# Shaping a minibinder to the loops of a DUF3347 protein

How does a small helical protein hold on to a surface made mostly of loops? Loops expose backbone groups that must give up water when a partner arrives, and at this site they are interspersed with methionine, proline and other nonpolar side chains. A binder has to suit both kinds of chemistry within a small area.

The target is a DUF3347 domain-containing protein from Bacteroidota, and the sequence may represent one domain of it. Every structure and binding effect described here is computed, and none is measured.

Target sequence: MKSTIQKFNTKTNNTMMRKFLSLLVYFGLTSILYSCGNSHKSDEKNRTDQSANYDVPASGVLDNYIRLKDALVQSDASLAAKAAGRLIFSIPDGQDELMKKIRFDAQHIADTENVDHQRDHFNTLSDNIYAWVKESNVNDQKLYKQFCPMAFNNEGAYWLSAEKEVNNPYFGNKMLHCGSVKEEL

Starting minibinder, 64 residues: DLKDMSREEAKEYAKNNPEFLELFMKVFGGDNEESAKEMFAYSVEQGKDLEEIKEMVKKIIKKQ

Co-folded model of the target and the binder:
Amino acid sequence: MKSTIQKFNTKTNNTMMRKFLSLLVYFGLTSILYSCGNSHKSDEKNRTDQSANYDVPASGVLDNYIRLKDALVQSDASLAAKAAGRLIFSIPDGQDELMKKIRFDAQHIADTENVDHQRDHFNTLSDNIYAWVKESNVNDQKLYKQFCPMAFNNEGAYWLSAEKEVNNPYFGNKMLHCGSVKEEL
Amino acid sequence: DLKDMSREEAKEYAKNNPEFLELFMKVFGGDNEESAKEMFAYSVEQGKDLEEIKEMVKKIIKKQ
């Protein structure tokens, strides 16, 4: 969804965009947007909300994962889709199998305006980001693996946060503090 | 009655019933009072009565 077309002032609401922002951060390049098939309602409202800091270059997969988590804490589907698009752009070419799974879920998050669908994919995305961090030690700051036992009809779900304080991305304001830290990375 | 409580009233009810609060805190590992109060308030908002909430908590603890 975040694409170079980002400079085209299109949409509202809750359009997904294609970007390469994280590629720029990896290689000194800024990537812009995925534009996802919003064959549903082309939310073509003018995206003036896109003047927000979302267009600022983001560093990498992990930073955009955290931005995505924070958007879901706010129940902001448009911002979550934008962060997922930036996450996709930050994935280097020639990805291995784990990065393919990360891209798959991030793409589905970027392609929808439904926060509940985004949270479904965020659940699996979080497990794969965790596996990636454990495998490669890519985090340069401490991360906290957090868990809410009530997510998904009490099946429970995990996520990663840069902050020890629990702010729940699966419930947002409905149960903002639902969770506990299960591991420090 | 639980169903007429606001979210803040439900949190206060949980705070004032420490035996229930202690049971609910086991869901989160025993040191997470705010999470337990939020769990109770959310369950009340969804229309659950005390017995339904206790049963839910017992099932969650069993999974741990």
């Amino acid at each position: 969804m975040k694409s170079t077309i980002q400079k085209f002032n299109t949409k509202t609401n809750n359009t997904m965009m294609r970007k390469f922002l994280s590629l720029l951060v990896y290689f000194g390049l800024t990537s812009i947007l995925y534009s996802c098939g919003n064959s549903h309602k082309s939310d073509e409202k003018n995206r003036t909300d896109q003047s927000a800091n979302y267009d600022v270059p983001a560093s990498g997969v992990l930073d955009n994962y955290i931005r995505l988590k924070d958007a879901l804490v706010q129940s902001d589907a448009s911002l979550a889709a934008k962060a997922a698009g930036r996450l996709i752009f930050s994935i280097p070419d020639g990805q291995d199998e784990l990065m393919k799974k990360i891209r798959f879920d991030a793409q589905h998050i970027a392609d929808t305006e439904n926060v509940d669908h985004q949270r479904d994919h965020f659940n699996t995305l979080s497990d794969n980001i965790y596996a990636w961090v454990k495998e490669s030690n890519v985090n340069d700051q401490k991360l906290y693996k957090q868990f809410c036992p009530m997510a998904f009809n009490n099946e429970g779900a995990y996520w990663l946060s840069a902050e020890k304080e629990v702010n729940n991305p699966y419930f947002g304001n409905k149960m903002l503090h639902c969770g506990s830290v299960k591991e420090e990375l | 009655d639980l169903k007429d409580m606001s979210r803040e009233e439900a949190k206060e009810y949980a705070k004032n019933n420490p035996e229930f609060l202690e049971l609910f805190m086991k869901v989160f590992g025993g040191d997470n009072e705010e999470s337990a109060k939020e769990m109770f308030a959310y369950s009340v908002e969804q229309g659950k009565d005390l017995e339904e909430i206790k049963e839910m908590v017992k099932k969650i603890i069993k999974k741990q």

In the starting model, binder helices 2, 3 and 4 gather around the target's P149 and M150. Helix 3 also runs along the target loop from F171 to G179, with helix 1 reaching in from the side. Each step makes one or more substitutions in the baseline, the best design so far, and is judged against it.

## Helix 4 and the edges of the site

Step 1. What does I60A, in binder helix 4, do to predicted affinity?

Result: It falls. In the baseline, I60 rests against the target's P149 and N154, while the alanine variant cannot be placed on the target with confidence. Isoleucine offers a branched hydrocarbon surface that suits a proline ring, and a lone methyl group probably cannot reach far enough to replace it.

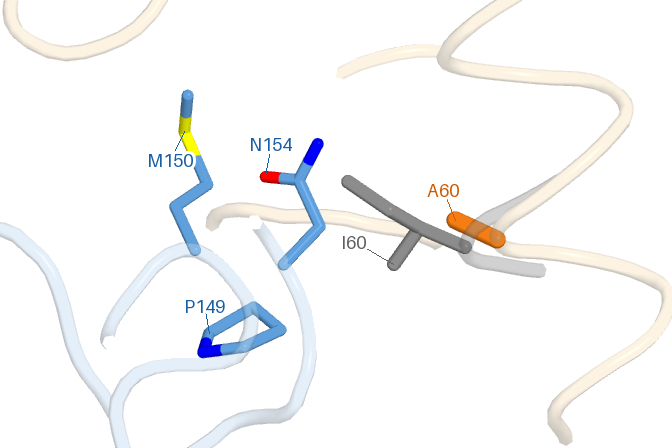
I60A near the target's P149, M150 and N154, with the variant laid onto the earlier pose; the old side chain is gray, the new one orange and the target's residues blue. Here and below, any dashes link polar atoms that lie close in one sampled model; the text follows the consensus of the predictions, so the two can differ.

Step 2. How does the binder fare with R7Q in helix 1, E34Q in helix 3 and I60P in helix 4?

Result: Predicted affinity falls. R7 hydrogen-bonds to the backbone of the target's K174, which the shorter glutamine only grazes. Q34 lies against the target's H177 as E34 does, but P60 keeps no stable hold on the target.

The pose also shifts. The binder's V27 leaves P149, and its F28 leaves C178 and G179, while its M39 picks up P149 and C178 and its I61 meets the target's F147. Proline may disturb helix 4, since it lacks a backbone NH, but no one substitution can be blamed.

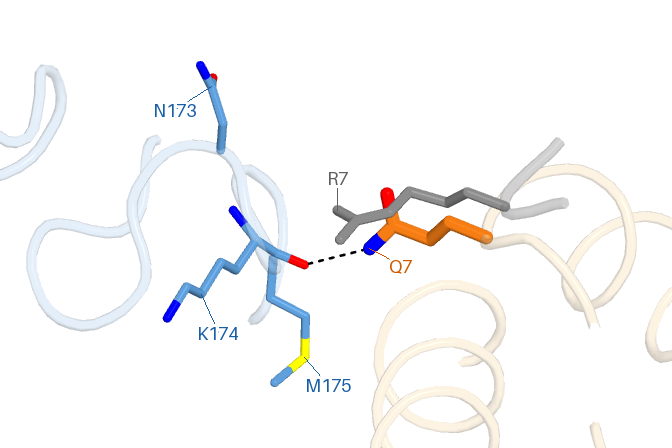
R7Q beside the target's N173, K174 and M175.

## Helix 3 and the loop before it

Step 3. Suppose helix 3 takes both E34Q and E38R. Which way does the prediction move?

Result: Predicted affinity falls sharply, and no reliable pose emerges. In the baseline, E34 lies against the target's H177. E38 packs against M175 and H177 and hydrogen-bonds to the backbone of L176, H177 and C178. A carboxylate is well suited to accepting bonds from a run of backbone NH groups, whereas arginine is a donor of opposite charge. That makes E38R the likelier cause, although this pair does not isolate it.

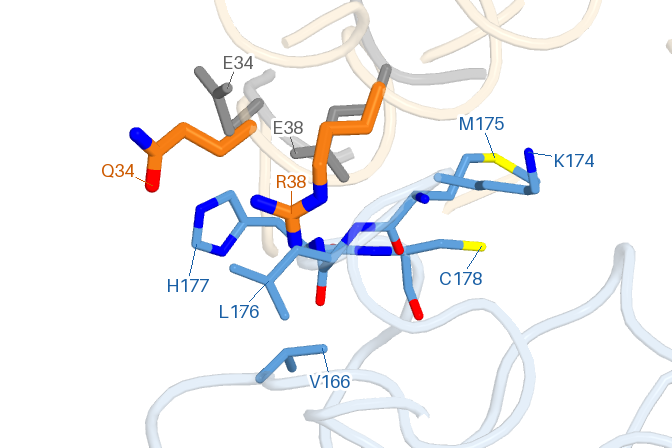
E38R and E34Q near the target's M175, L176, H177 and C178, with the variant laid onto the earlier pose.

Step 4. What follows from N32L, in the binder loop leading into helix 3?

Result: The substitution lowers predicted affinity. N32 hydrogen-bonds to the backbone of the target's G179, while leucine instead leans on S180. The two side chains are similar in size, but leucine has no polar group, and its new contact apparently does not repay the lost bond.

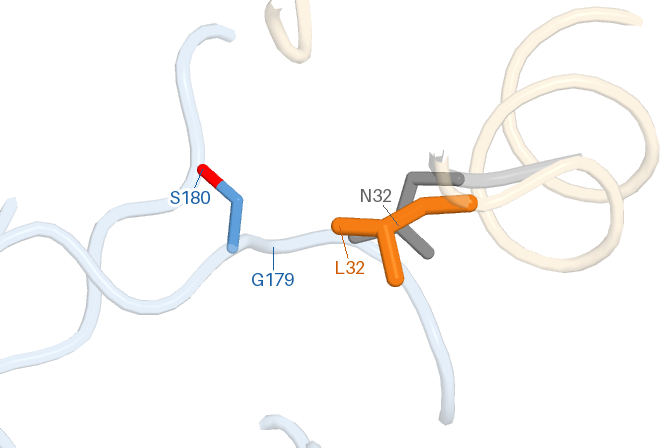
N32L beside the target's G179 and S180, with the old binder laid onto the new pose.

Step 5. What is the effect of M39Y, in the middle of helix 3?

Result: There is a large fall in predicted affinity. The binder's M39 sits against the target's M150, and with tyrosine in its place the pose becomes uncertain. Methionine is unbranched and flexible, so it can mold itself to a neighbor. A rigid ring may be unable to follow the same path.

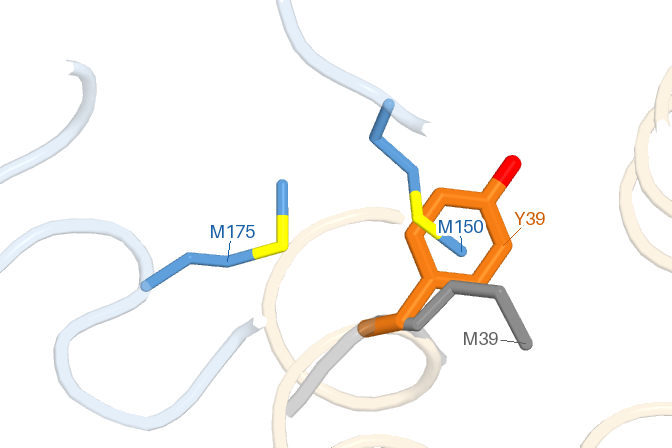
M39Y near the target's M150 and M175.

Step 6. And what about M39W at the same position?

Result: Predicted affinity falls, though less than with tyrosine. Again the modelled fit against the target's M150 gives way to an uncertain pose. Tryptophan is the larger ring, so size alone cannot account for the order, and the contacts do not explain it. Both results are consistent with a space that suits a pliable chain better than an aromatic one.

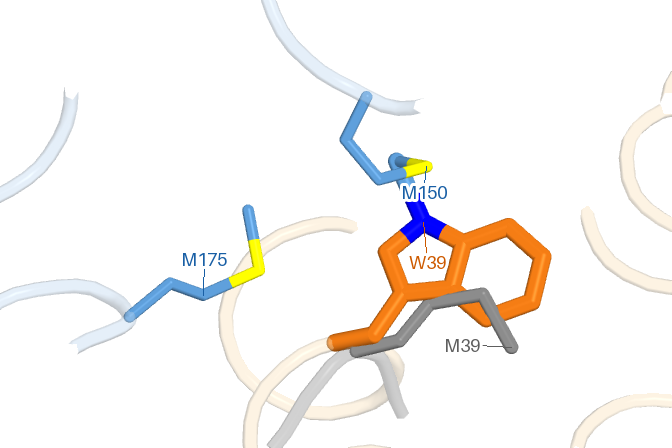
M39W near the target's M150 and M175.

Step 7. What happens when E38V and Y42L in helix 3 are combined with I60N in helix 4?

Result: Predicted affinity falls steeply, and the complex has no dependable pose. Valine cannot make the hydrogen bonds that E38 offers the target backbone. Leucine lacks the broad ring that Y42 lays against the target's F171, K174 and M175. Asparagine puts a polar group where I60 meets P149. Any of these could contribute, and their shares cannot be separated.

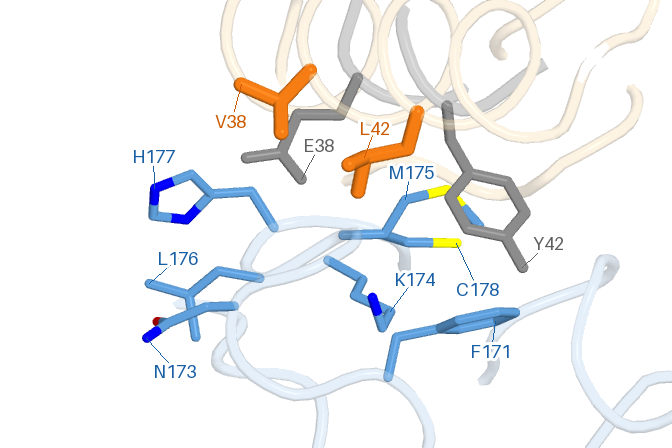
Y42L and E38V along the target loop from F171 to C178, with the variant laid onto the earlier pose.

Step 8. How does E38N fare on its own?

Result: Predicted affinity falls a long way. The bonds from E38 to the backbone of the target's L176, H177 and C178 give way to a pose too uncertain to interpret. Asparagine can hydrogen-bond, but it is neutral and one carbon shorter. Because this substitution stands alone, it suggests that polarity is not enough here: the site seems to need glutamate's reach, its charge, or both.

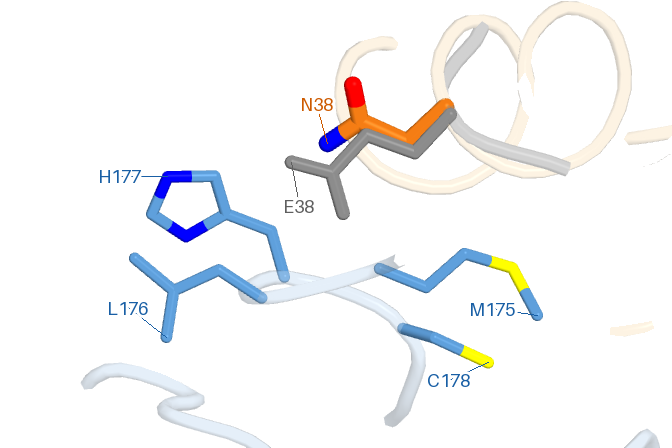
E38N beside the target's M175, L176, H177 and C178, with the variant laid onto the earlier pose.

## Helix 2 and the periphery

Step 9. Where does pairing V27A in helix 2 with E34Q in helix 3 lead?

Result: Predicted affinity rises, and both substitutions enter the baseline. V27 packs against the target's P149, which the smaller alanine only brushes. Q34 keeps the contact with H177 while dropping the negative charge of E34. Alanine favors helices more than valine does, and a neutral amide may sit more easily beside E38, but the contacts do not show which substitution helps. We do learn that E34Q, also present in steps 2 and 3, is compatible with a predicted gain.

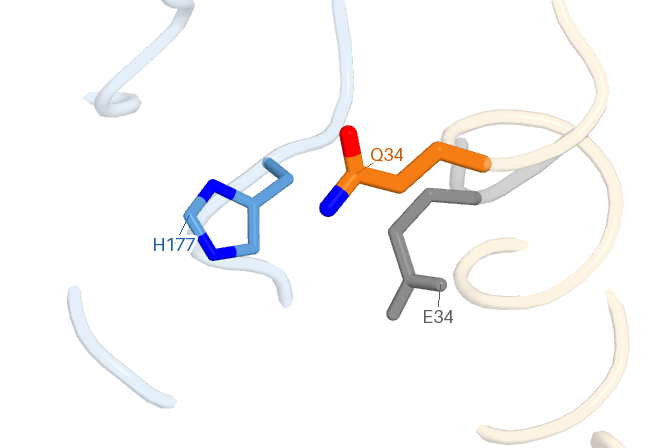
E34Q beside the target's H177.

Step 10. What comes of M25S in helix 2 together with E51K in helix 4?

Result: A fall in predicted affinity. Neither position holds a lasting contact with the target, before or after. Elsewhere, Q34 gains a hydrogen bond to the target's H177 and M39 gains contact with its M175, so the contacts do not explain the loss. Serine's weaker preference for helices or the charge reversal might unsettle the binder itself. Notice that added contacts need not mean a better design.

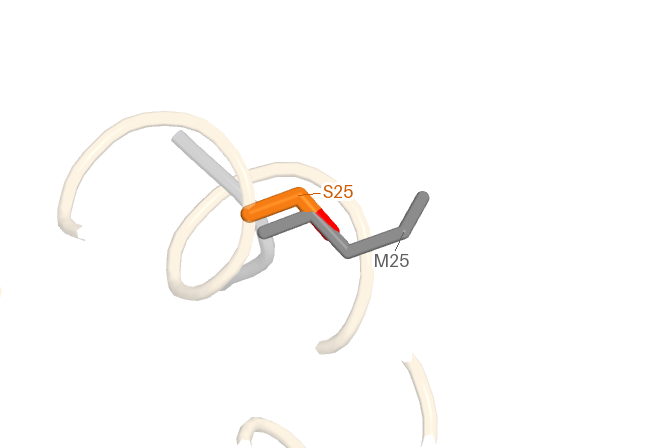
M25S, with no target residue close enough to be drawn.

Step 11. How does the prediction respond to F24Q in helix 2?

Result: Predicted affinity is essentially unchanged, and the baseline keeps F24. Neither phenylalanine nor glutamine engages the target consistently. Exchanging an aromatic ring for a polar amide is a substantial chemical change, yet the modelled interface does not appear to depend on this ring.

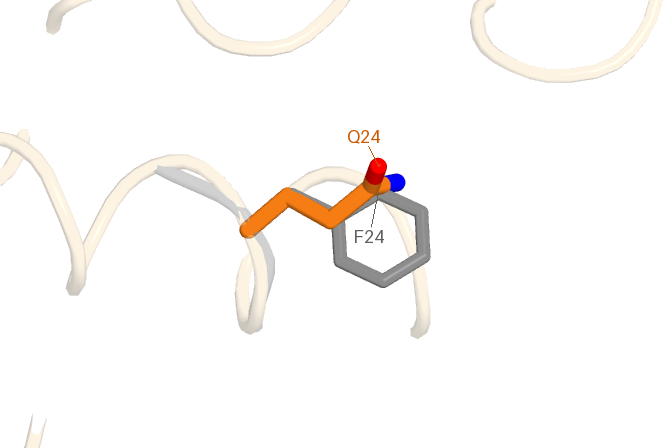
F24Q, with the old binder laid onto the new pose and no target residue close enough to be drawn.

Step 12. What do G29D in the loop after helix 2, Y42L in helix 3 and I60T in helix 4 do together?

Result: Predicted affinity falls heavily, with no trustworthy pose. In the baseline, G29 only skims the target's K182. Aspartate might attract that lysine, but it also restricts a loop that glycine leaves free to turn. Leucine again removes the ring facing the target's F171, K174 and M175, and threonine is smaller and more polar than I60. The loss occurs with E38 intact, so glutamate alone seems insufficient, though the cause remains unassigned.

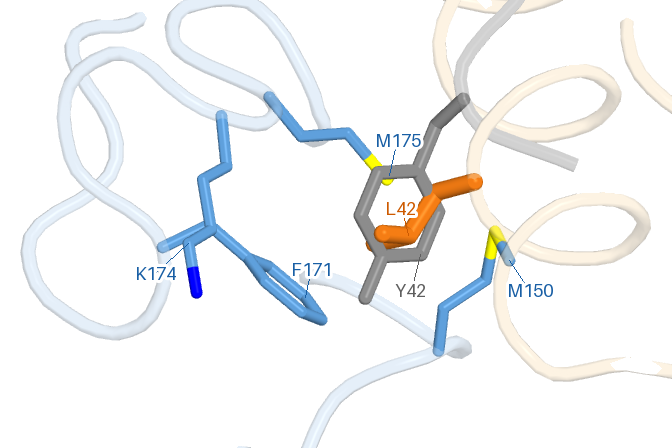
Y42L among the target's M150, F171, K174 and M175.

Step 13. What does R7K, in helix 1, do to the prediction?

Result: Predicted affinity falls. In this baseline, R7 both bonds to the backbone of the target's K174 and lies against that residue. Lysine makes no lasting contact, and the binder's E38 also loses touch with the target's M175. The positive charge is preserved, so what probably matters is arginine's longer reach and its flat, hydrogen-donating guanidinium group. The glutamine of step 2 lacks those as well.

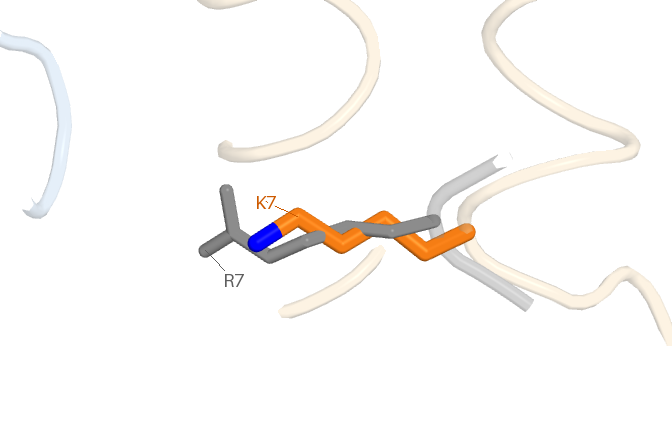
R7K, with the old binder laid onto the new pose and no target residue close enough to be drawn.

Step 14. How do A14L in helix 1, F20L in helix 2 and K54I in helix 4 fare as a group?

Result: Predicted affinity rises, and the baseline takes all three. None of these positions has a stable contact with the target in either design, so the interface offers no direct explanation. The new side chains are all aliphatic and might improve packing among the binder's own helices. That is an inference, and the credit belongs to the group.

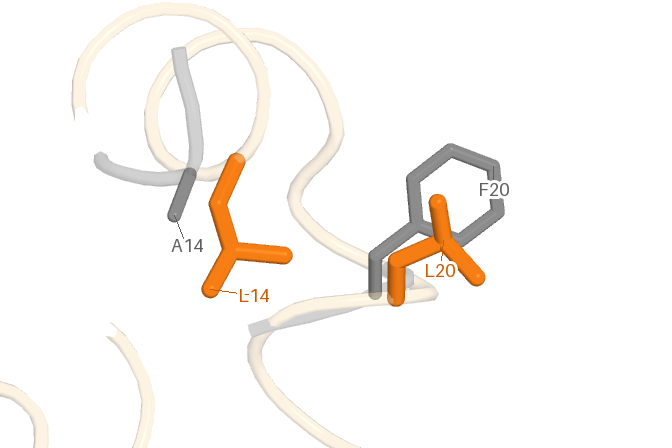
A14L and F20L, with no target residue close enough to be drawn.

## The target loop from F171 to G179

Step 15. What happens with R7Y in helix 1 and E38K in helix 3?

Result: The fall in predicted affinity is large, and the binder's placement becomes unreliable. Both original residues bond to the target backbone, R7 at K174 and E38 from L176 to C178. Tyrosine has no guanidinium, and lysine presents a positive donor where an acceptor seems to be needed. The effects are mixed together, but the outcome agrees with the single substitutions at these positions.

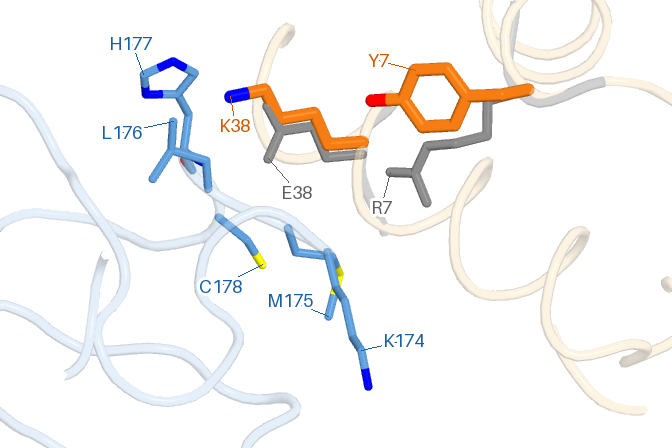
E38K and R7Y along the target loop from K174 to C178, with the variant laid onto the earlier pose.

Step 16. What does S35G, near the start of helix 3, bring?

Result: Predicted affinity rises, and G35 joins the baseline. S35 hydrogen-bonds to the backbone of the target's H177 and G179, whereas glycine makes only glancing contact with H177 and C178.

The neighbors adjust. The binder's N32 gains a bond to the H177 backbone, and its E38 gains a further bond to H177 while losing the one to the C178 backbone. Removing the serine side chain may let the target loop settle better against these residues. A hydrogen bond, then, is worth judging by what could form in its absence.

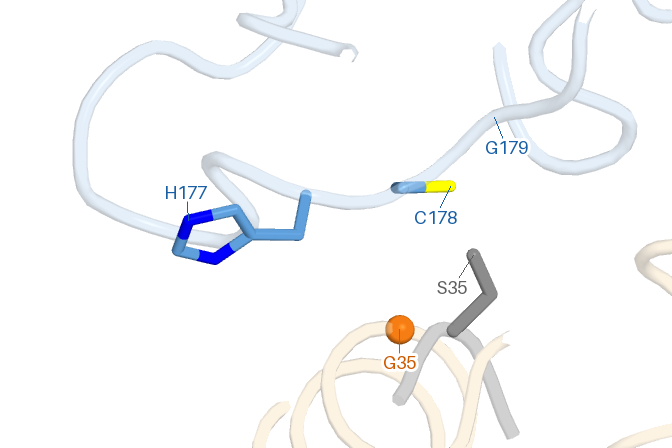
S35G beside the target's H177, C178 and G179.

Step 17. What is the outcome of Y42F, further along helix 3?

Result: Predicted affinity holds about level, and Y42 stays in the baseline. Phenylalanine lies against the target's F171, K174 and M175 just as tyrosine does. The two differ only by a hydroxyl, so the ring appears to supply the useful contact.

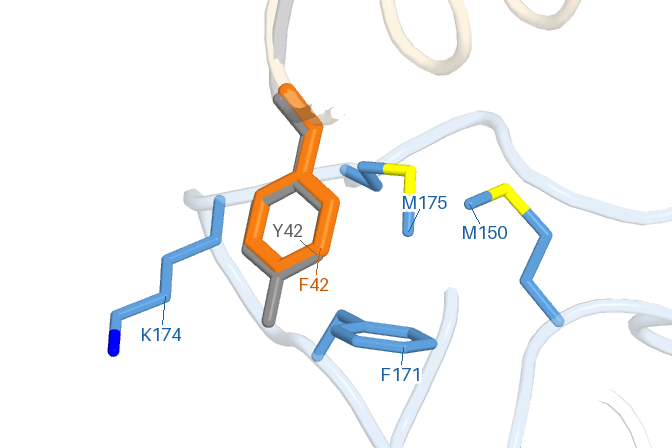
Y42F among the target's M150, F171, K174 and M175.

## The whole interface

The best design is the baseline from step 16, carrying A14L, F20L, V27A, E34Q, S35G and K54I. Its predicted affinity is far above that of the start, and its interface is modelled with confidence.

Final sequence: DLKDMSREEAKEYLKNNPELLELFMKAFGGDNEQGAKEMFAYSVEQGKDLEEIIEMVKKIIKKQ

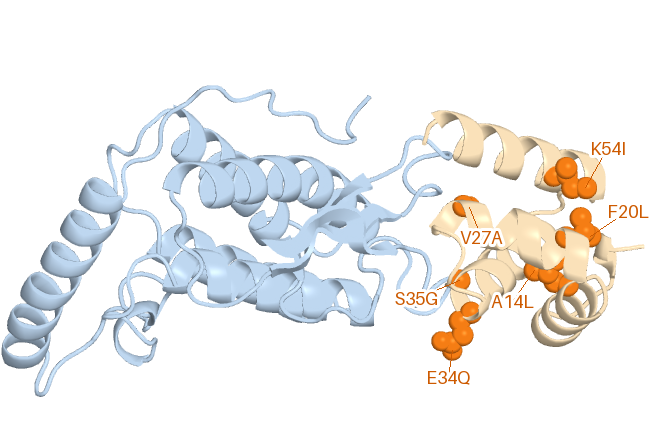
The final complex, with the target pale blue, the binder pale orange and the side chains that differ from the start shown as orange spheres.

So what does this target want from a binder? Along its exposed backbone, the predictions favor polar groups of the right length and shape. The clearest case is the binder's E38, facing L176 and H177, where every variant with a replacement fares far worse. They also favor arginine at binder position 7 for K174, asparagine at 32 for H177 and G179, and glycine at 35 between N32 and E38. Glutamine is accommodated at 34. The binder's K63 bonds to the backbone of N154, though it is never varied.

On the nonpolar surface, the predictions favor flexible methionine at binder position 39 against the target's M150, and a sizable hydrophobe such as isoleucine at 60 against P149. Either tyrosine or phenylalanine serves at 42, against F171, K174 and M175. The binder's F28, against P149, C178 and G179, and its M56, against M150 and N154, complete the patch but remain untested.

The predictions argue against shortening or reversing the charge of E38, treating lysine as equivalent to R7, making position 32 nonpolar, placing an aromatic ring at 39, or trimming I60.